# Nanobody design against Dysosmobacter SecB

The target is the protein-export chaperone SecB from Dysosmobacter.

Target sequence: MNMENNCILKLNHLLFDEITFNRVNFKSKNDLQVEFGFAFNKRENGEFVSSIRIIGTKKDEYNFVVRASGYFQISEAVEDSDILIQQNAIAIVFPYIRSQISLLTAQPEVDPVILPPMNIAQMVKESIENQHKTESSTTN

Starting nanobody, numbered sequentially along the chain: QVQLVESGGGLVRTGGSLRLSCAASGSDFSSSYWKWYRQAPGLQREWIATIWPNGYVNYASSVEGRFTGSRENEETVYLYLNNLEPEDTAVYYCEVIVVRLFEDYWGQGTQVTVSS

Predicted starting complex, target first:
Amino acid sequence: MNMENNCILKLNHLLFDEITFNRVNFKSKNDLQVEFGFAFNKRENGEFVSSIRIIGTKKDEYNFVVRASGYFQISEAVEDSDILIQQNAIAIVFPYIRSQISLLTAQPEVDPVILPPMNIAQMVKESIENQHKTESSTTN
Amino acid sequence: QVQLVESGGGLVRTGGSLRLSCAASGSDFSSSYWKWYRQAPGLQREWIATIWPNGYVNYASSVEGRFTGSRENEETVYLYLNNLEPEDTAVYYCEVIVVRLFEDYWGQGTQVTVSS
Repeated sequence: MNMENNCILKLNHLLFDEITFNRVNFKSKNDLQVEFGFAFNKRENGEFVSSIRIIGTKKDEYNFVVRASGYFQISEAVEDSDILIQQNAIAIVFPYIRSQISLLTAQPEVDPVILPPMNIAQMVKESIENQHKTESSTTN
Repeated sequence: QVQLVESGGGLVRTGGSLRLSCAASGSDFSSSYWKWYRQAPGLQREWIATIWPNGYVNYASSVEGRFTGSRENEETVYLYLNNLEPEDTAVYYCEVIVVRLFEDYWGQGTQVTVSS
């Protein structure tokens, strides 16, 4: 088993909500452009859903979307802040996204895509700040 | 605030054509992608088409060859409905998916009615 049993998050289900790859032309020399989105939705009784959505576009060659959602239960006596919980949850889901993109691009006439190392904590923090900014601008 | 408005629906005879529009405002829609759906009375909402940032369009088999989706710009998409049949009668909805913000927006729908 694992050597450490103090994980504050339990992943009950992982779903790929959307996996789409569309080839529009032969291989091009254009760069792949990617954008990520992250979501965190509380549910009842310590449950929550953490989701990642990525869109990849290679001009004149292909595009893809992958969306994955992890269904989590918070372990007993959790004292971490909401931001740390969100960061940890996304860090658990992210490898599935990386793997799925590698699978999608492991095909003839496509250069394999390996996502570079990323600062998940920072990406999640920035995503949450943008979402809260949008919500506060609609207050009346 | 984001607003998403469908238009172009109406009453048309069998074999006729319509152009539906979906226009969005109030956000940065670069790298967004769009979907068209329809819902007939008493039925579940049916996916019809997905319009990607690069202009490529996927279609449901039920409408392929008759419907054509297109992207006018980053804020507006169209759905051309050709060779309409009574079974195409439905409220047509568009959805815009803003990946960076993880936000999905729906319009209120536009009614299409095909008479025999």

All structures and binding effects here are computed, and none was measured.

## The binder against the target's strands

When Tyr33Leu/Phe102Tyr is introduced into the starting design, predicted binding improves, and the variant becomes the running best. In CDR3, binder Tyr102 covers the same patch as the phenylalanine: target Gly37, Phe38, Ala39, Ser51, Ile52, Arg53 and Arg67. In CDR1, binder Leu33 gives up a hydrogen bond to target Glu18 and only grazes target Ile55 and Val65. The added hydroxyl at 102 may suit a patch containing arginines, but neither mutation is tested alone.

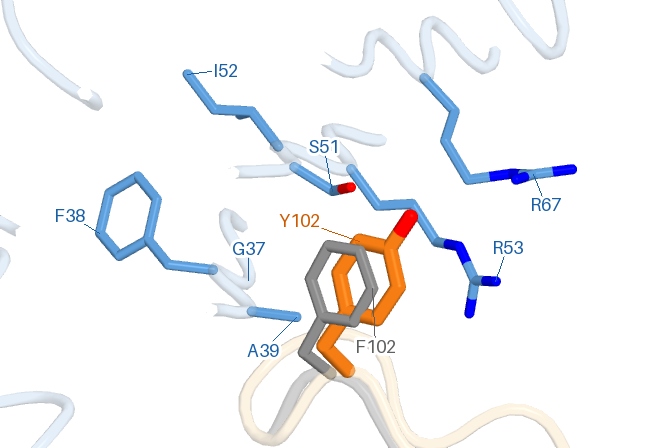
Phe102Tyr beside target Gly37, Ala39, Arg53 and Arg67, with the old side chain gray, the new one orange and target residues blue. These views use one predicted model apiece and draw its polar contacts as dashes; some don't hold up in repeat predictions, and the text doesn't count them.

The Ser31Ile/Pro53Val/Val99Thr variant is predicted to lose much of its affinity. The model cannot place it reliably on the target. In the running best, binder Ser31 meets target Glu35, binder Pro53 meets target Ile55, and binder Val99 rests on target Glu35, Phe36, Arg53 and Ile55. Threonine keeps valine's shape but adds polarity, and removing proline may loosen CDR2, so the cause is ambiguous.

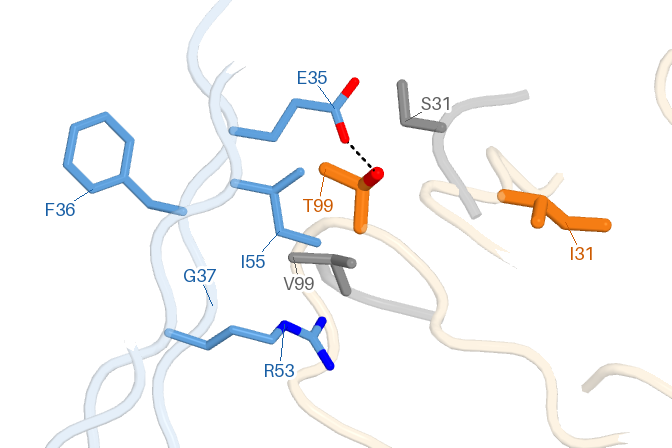
Val99Thr and Ser31Ile with target Glu35, Phe36, Arg53 and Ile55.

As a variant of the running best, Trp52Thr/Asp104Tyr is a far weaker predicted binder. Its position on the target is uncertain. Binder Trp52 in CDR2 spans target Thr57, Asn63, Phe64 and Val65, a surface threonine is probably too small to cover. Tyrosine also cannot form the salt bridge that binder Asp104 in CDR3 makes with target Arg53.

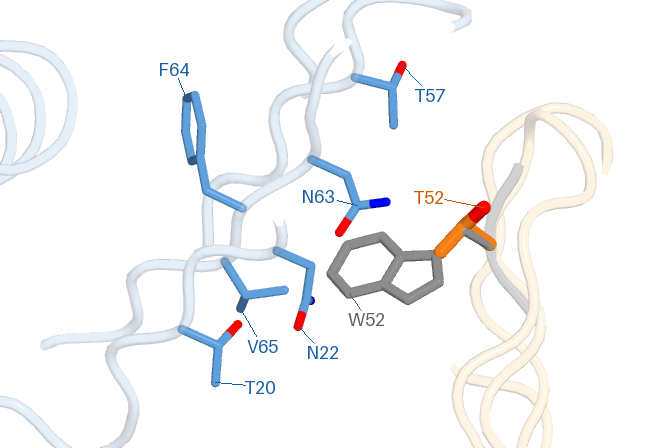
Trp52Thr laid onto the earlier pose, with target Thr57, Asn63, Phe64 and Val65.

If Val99Tyr is applied to the binder, predicted binding goes down sharply. This mutation alone leaves no dependable model of the complex. The compact valine sits among target Glu35, Phe36, Arg53 and Ile55, where a phenol ring probably lacks room.

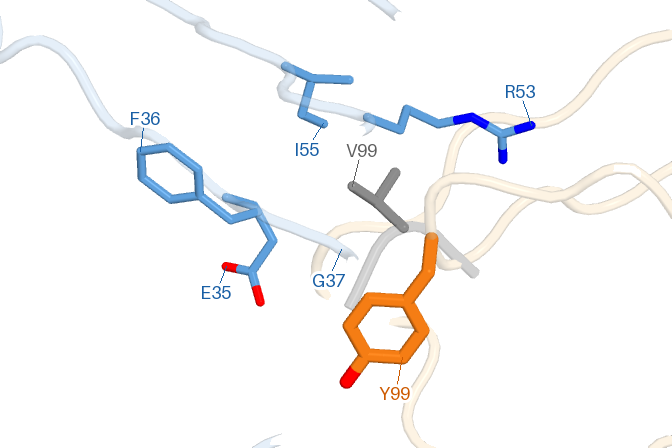
Val99Tyr laid onto the earlier pose, with target Glu35, Phe36, Arg53 and Ile55.

When Leu33Pro/Val99Ser/Tyr102Phe is introduced, modelled binding declines steeply. No clear binding mode emerges. Binder Leu33 has little contact to lose, but proline could distort the backbone there, while serine at 99 offers less nonpolar surface to target Phe36 and Ile55. Phenylalanine already fits position 102 in the starting design, which makes it the least likely cause.

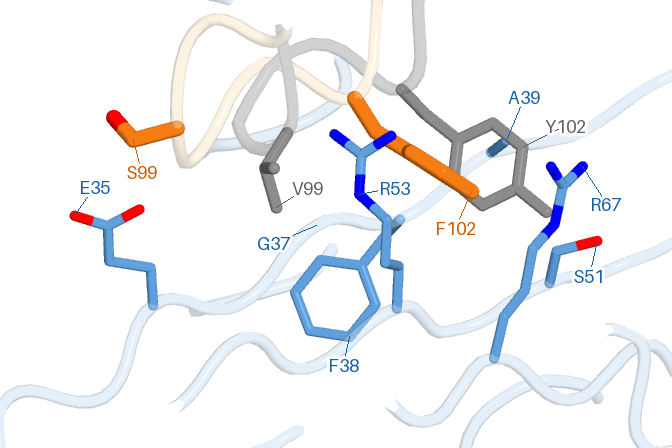
Tyr102Phe and Val99Ser with target Glu35, Gly37, Ala39, Arg53 and Arg67.

## CDR2 and the neighboring loops

The Pro53Asp/Asn58Thr variant is expected to lose considerable affinity. Its placement is unreliable. Binder Pro53 lies against target Ile55, an unfavorable neighbor for a charged aspartate, whereas binder Asn58 only brushes target Asn22. That points tentatively to the loss of proline.

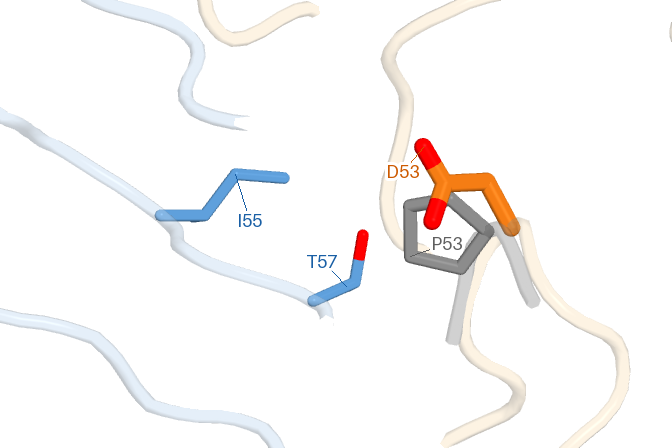
Pro53Asp laid onto the earlier pose, with target Ile55 and Thr57.

As a variant of the running best, Asn54Tyr/Asn58Tyr/Asp104Trp is a much weaker binder in the predictions. The model settles on no firm arrangement. Large rings replace binder Asn54, which touches target Thr57, and binder Asn58, near target Asn22. Tryptophan at 104 removes the charge that pairs with target Arg53, a plausible cost that cannot be separated from the other mutations.

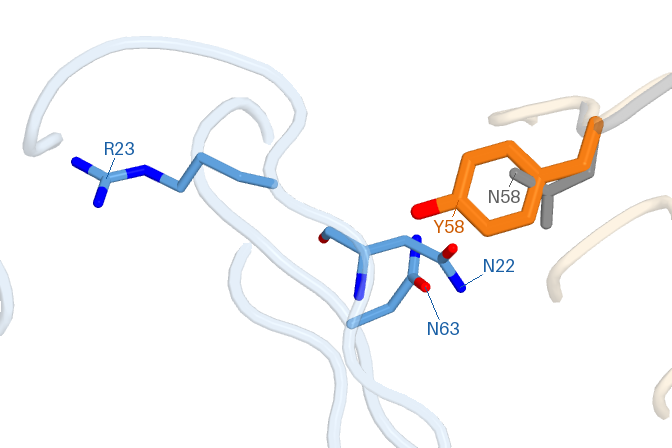
Asn58Tyr laid onto the earlier pose, with target Asn22, Arg23 and Asn63.

If Tyr56His/Arg100Thr/Tyr102Pro is applied, computed binding falls a long way. The complex becomes poorly defined. Binder Tyr56 rests on target Val24 and Asn63, and histidine offers a smaller ring there. In CDR3, threonine cannot keep the salt bridge from binder Arg100 to target Glu35, and proline is unlikely to cover the broad patch under binder Tyr102.

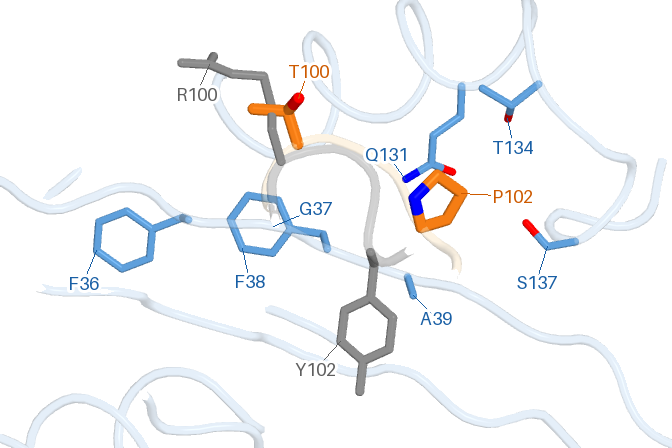
Tyr102Pro and Arg100Thr with target Phe36, Gly37, Phe38 and Ala39.

When Trp52Tyr is introduced, predicted binding declines greatly. Although the side chain stays aromatic, the binder no longer docks convincingly. The larger indole seems necessary to span target Thr57, Asn63, Phe64 and Val65, which also fits the earlier result for the variant carrying threonine here.

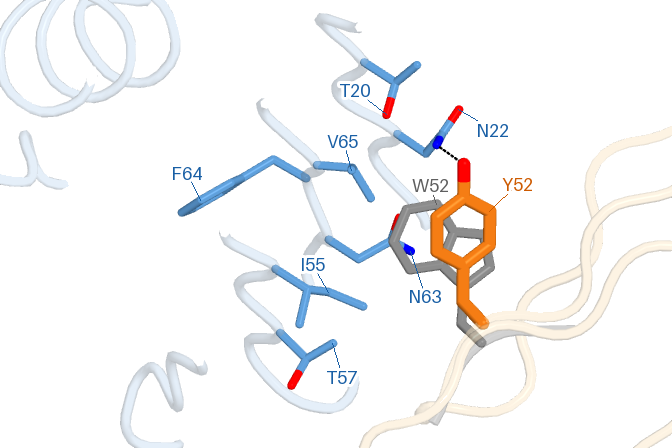
Trp52Tyr with target Thr57, Asn63, Phe64 and Val65.

The Asn54Thr variant is predicted to gain affinity, and it is carried forward as the running best. Binder Thr54 keeps the contact with target Thr57 and adds one with target Lys59 in the adjoining loop. Binder Leu33 also settles against target Ile55. These modest gains in packing may account for the improvement.

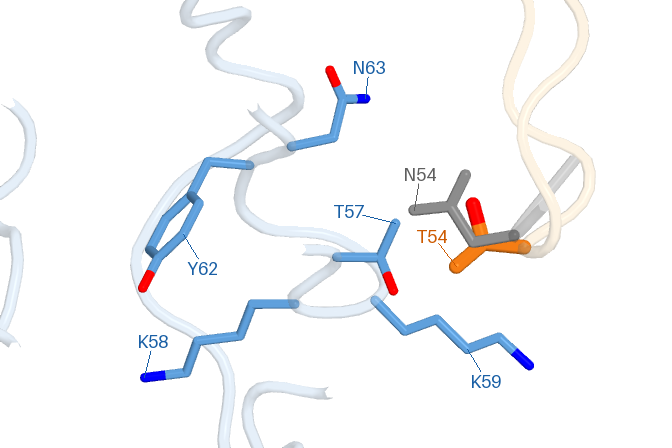
Asn54Thr with target Thr57, Lys59 and Asn63.

## Around the CDR3 tip

As a variant of the running best, Leu101Arg is predicted to bind about equally well, and it is not kept. Binder Leu101 only skims target Phe38 and Gln131, and the arginine lies against target Thr134 instead. Tolerance of so different a side chain suggests a peripheral position.

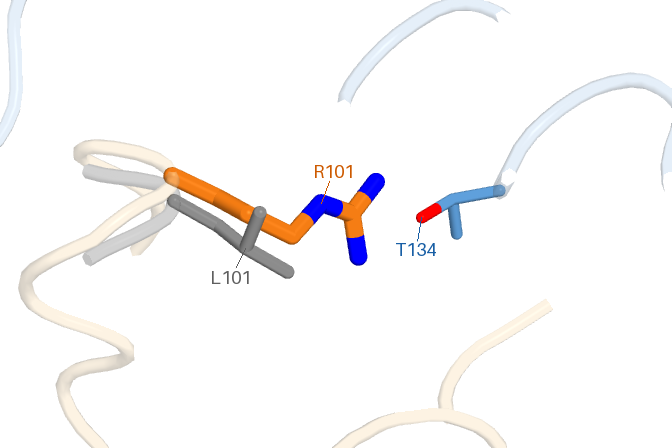
Leu101Arg with target Thr134.

If Pro53Met/Val99Met/Tyr102Ser is applied, predicted binding drops heavily. No trustworthy complex results. Binder Pro53 now touches target Ile55 and Thr57 only lightly, so it may matter more for loop shape. Methionine at 99 is nonpolar but longer than valine and may fit poorly beside target Phe36 and Ile55. Serine at 102 removes the ring lying over target Gly37 and Ala39.

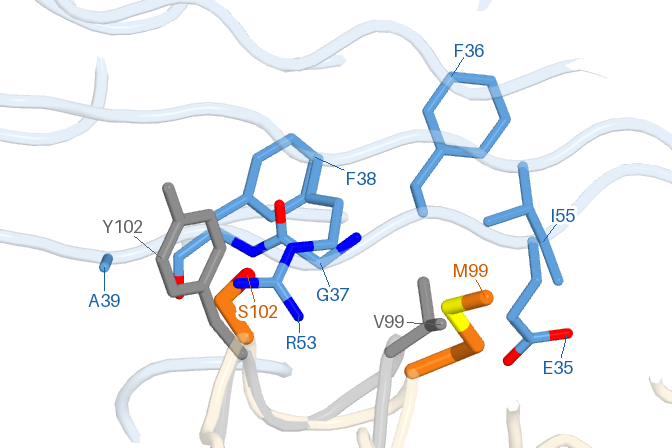
Tyr102Ser and Val99Met laid onto the earlier pose, with target Phe36, Gly37, Ala39, Arg53 and Ile55.

## Binder positions 33 and 54 and their surroundings

When Leu33Ile/Thr54Tyr/Tyr102Phe is introduced, modelled binding declines markedly. Each new side chain keeps its predecessor's partners: target Ile55 for binder 33, target Thr57 and Lys59 for binder 54, and the whole patch for binder 102. Elsewhere, binder Trp52 trades target Thr57 and Phe64 for Thr20, binder Val99 loses target Glu35, and binder Ser31 gains a hydrogen bond to that glutamate. These shifts do not explain so large a drop.

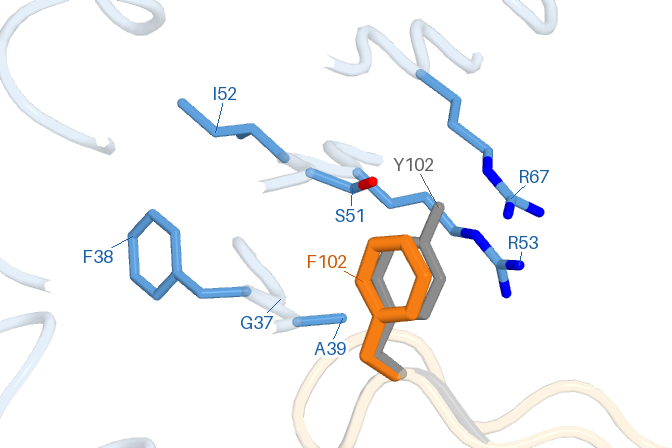
Tyr102Phe with target Gly37, Ala39, Ser51, Arg53 and Arg67.

The Leu33Tyr/Thr54Tyr/Tyr56Glu variant is expected to gain affinity and becomes the running best. The restored binder Tyr33 reaches target Val65 as well as Ile55, and binder Tyr54 retains target Thr57 and Lys59. Binder Glu56 stays against target Val24 and adds hydrogen bonds to target Asn63 and the backbone of target Asp60, despite the nearby negative charge of Asp60. Binder Ser31 again forms a hydrogen bond with target Glu35.

The bonds from Glu56 are a plausible source of the gain, though no mutation is isolated. Tyr54 also appears in the preceding variant, so its effect may depend on its companions.

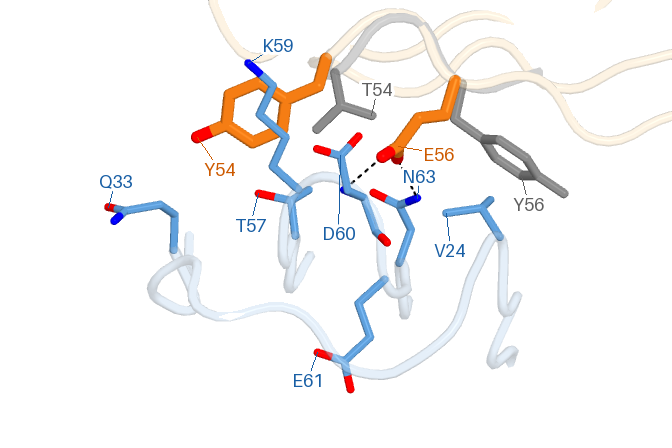
Tyr56Glu and Thr54Tyr with target Val24, Thr57, Lys59, Asp60 and Asn63.

## The patch beneath binder position 102

As a variant of the running best, Lys35His/Tyr102Arg is a far weaker predicted binder. Where it sits on the target is unresolved. Binder Lys35 in CDR1 makes only marginal contact with target Glu18 by this stage. Arginine at 102 replaces the ring with a positive charge near target Arg53 and Arg67, so repulsion and lost packing are reasonable suspects.

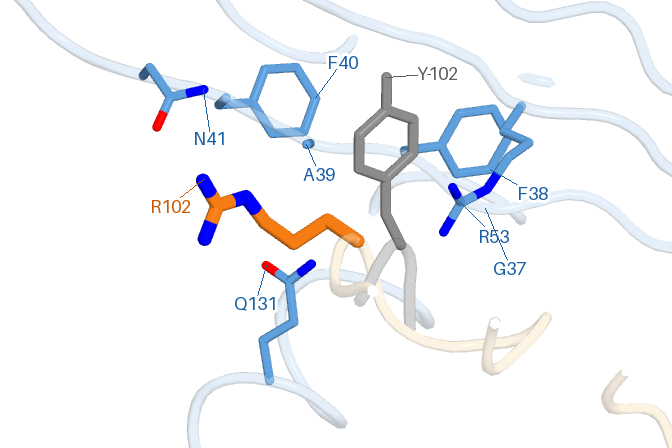
Tyr102Arg laid onto the earlier pose, with target Gly37, Phe38, Ala39 and Arg53.

If Tyr54Val/Tyr102Gly is applied, computed binding goes down substantially. Binder Val54 keeps target Thr57 but loses Lys59, and binder Gly102 retains only faint contact with target Phe38 and Ala39. Binder Val99 loses target Arg53, while binder Tyr33 gains hydrogen bonds to target Glu18 and Arg53. These apparently cannot make up for the lost packing, most of it at 102.

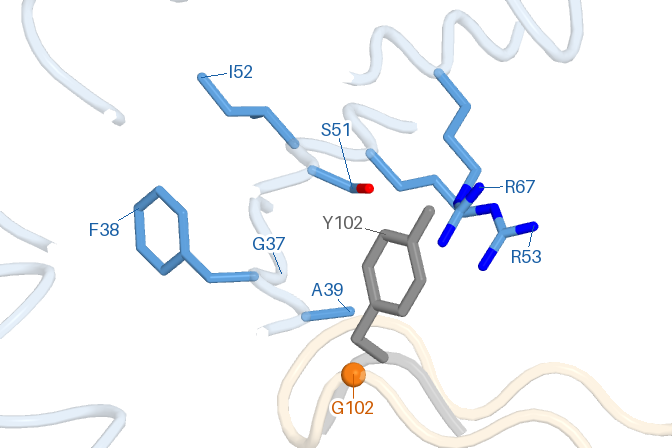
Tyr102Gly with target Gly37, Phe38, Ala39, Arg53 and Arg67.

## The overall best design

The best design carries Asn54Tyr/Tyr56Glu/Phe102Tyr relative to the start, with position 33 back to tyrosine. It is predicted to bind far better than the starting nanobody, and its interface is modelled with confidence.

Final sequence: QVQLVESGGGLVRTGGSLRLSCAASGSDFSSSYWKWYRQAPGLQREWIATIWPYGEVNYASSVEGRFTGSRENEETVYLYLNNLEPEDTAVYYCEVIVVRLYEDYWGQGTQVTVSS

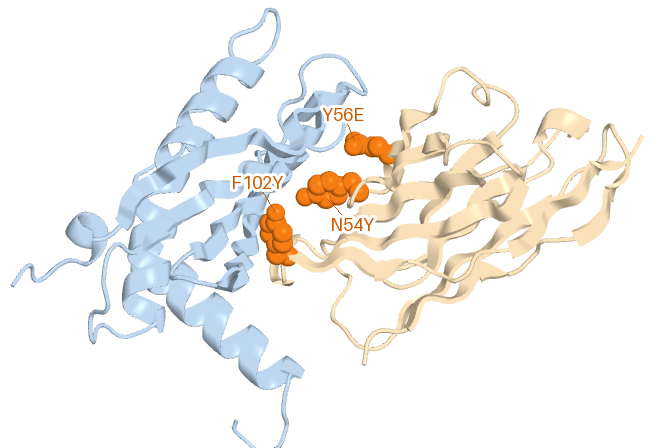
The final complex, with the target pale blue, the binder pale orange and side chains that differ from the start as orange spheres.

## What SecB wants from a binder

The predictions favor close packing across the target's strands. The firmest evidence is for binder Trp52, over target Asn22, Ile55, Asn63 and Val65, and for compact, nonpolar binder Val99, against target Phe36, Arg53 and Ile55 with a backbone hydrogen bond to target Gly37. Tyrosine alone at either position is very costly. Binder 102 appears to need an aromatic ring, preferably tyrosine, over target Gly37 to Ala39 and beside target Arg53 and Arg67.

Around this core, the predictions favor keeping binder Pro53 and the salt bridges from binder Arg100 to target Glu35 and from binder Asp104 to target Arg53, although these residues change only in combinations. At the CDR2 edge, they favor threonine or tyrosine at binder 54, reaching target Lys59. The best combination joins Tyr54 with Tyr33 and with a hydrogen-bonding Glu56 facing target Asp60 and Asn63. Binder 101 accepts leucine or arginine.

On this evidence, avoid smaller side chains at binder 52, bulkier or polar ones at 99, and small or positively charged ones at 102.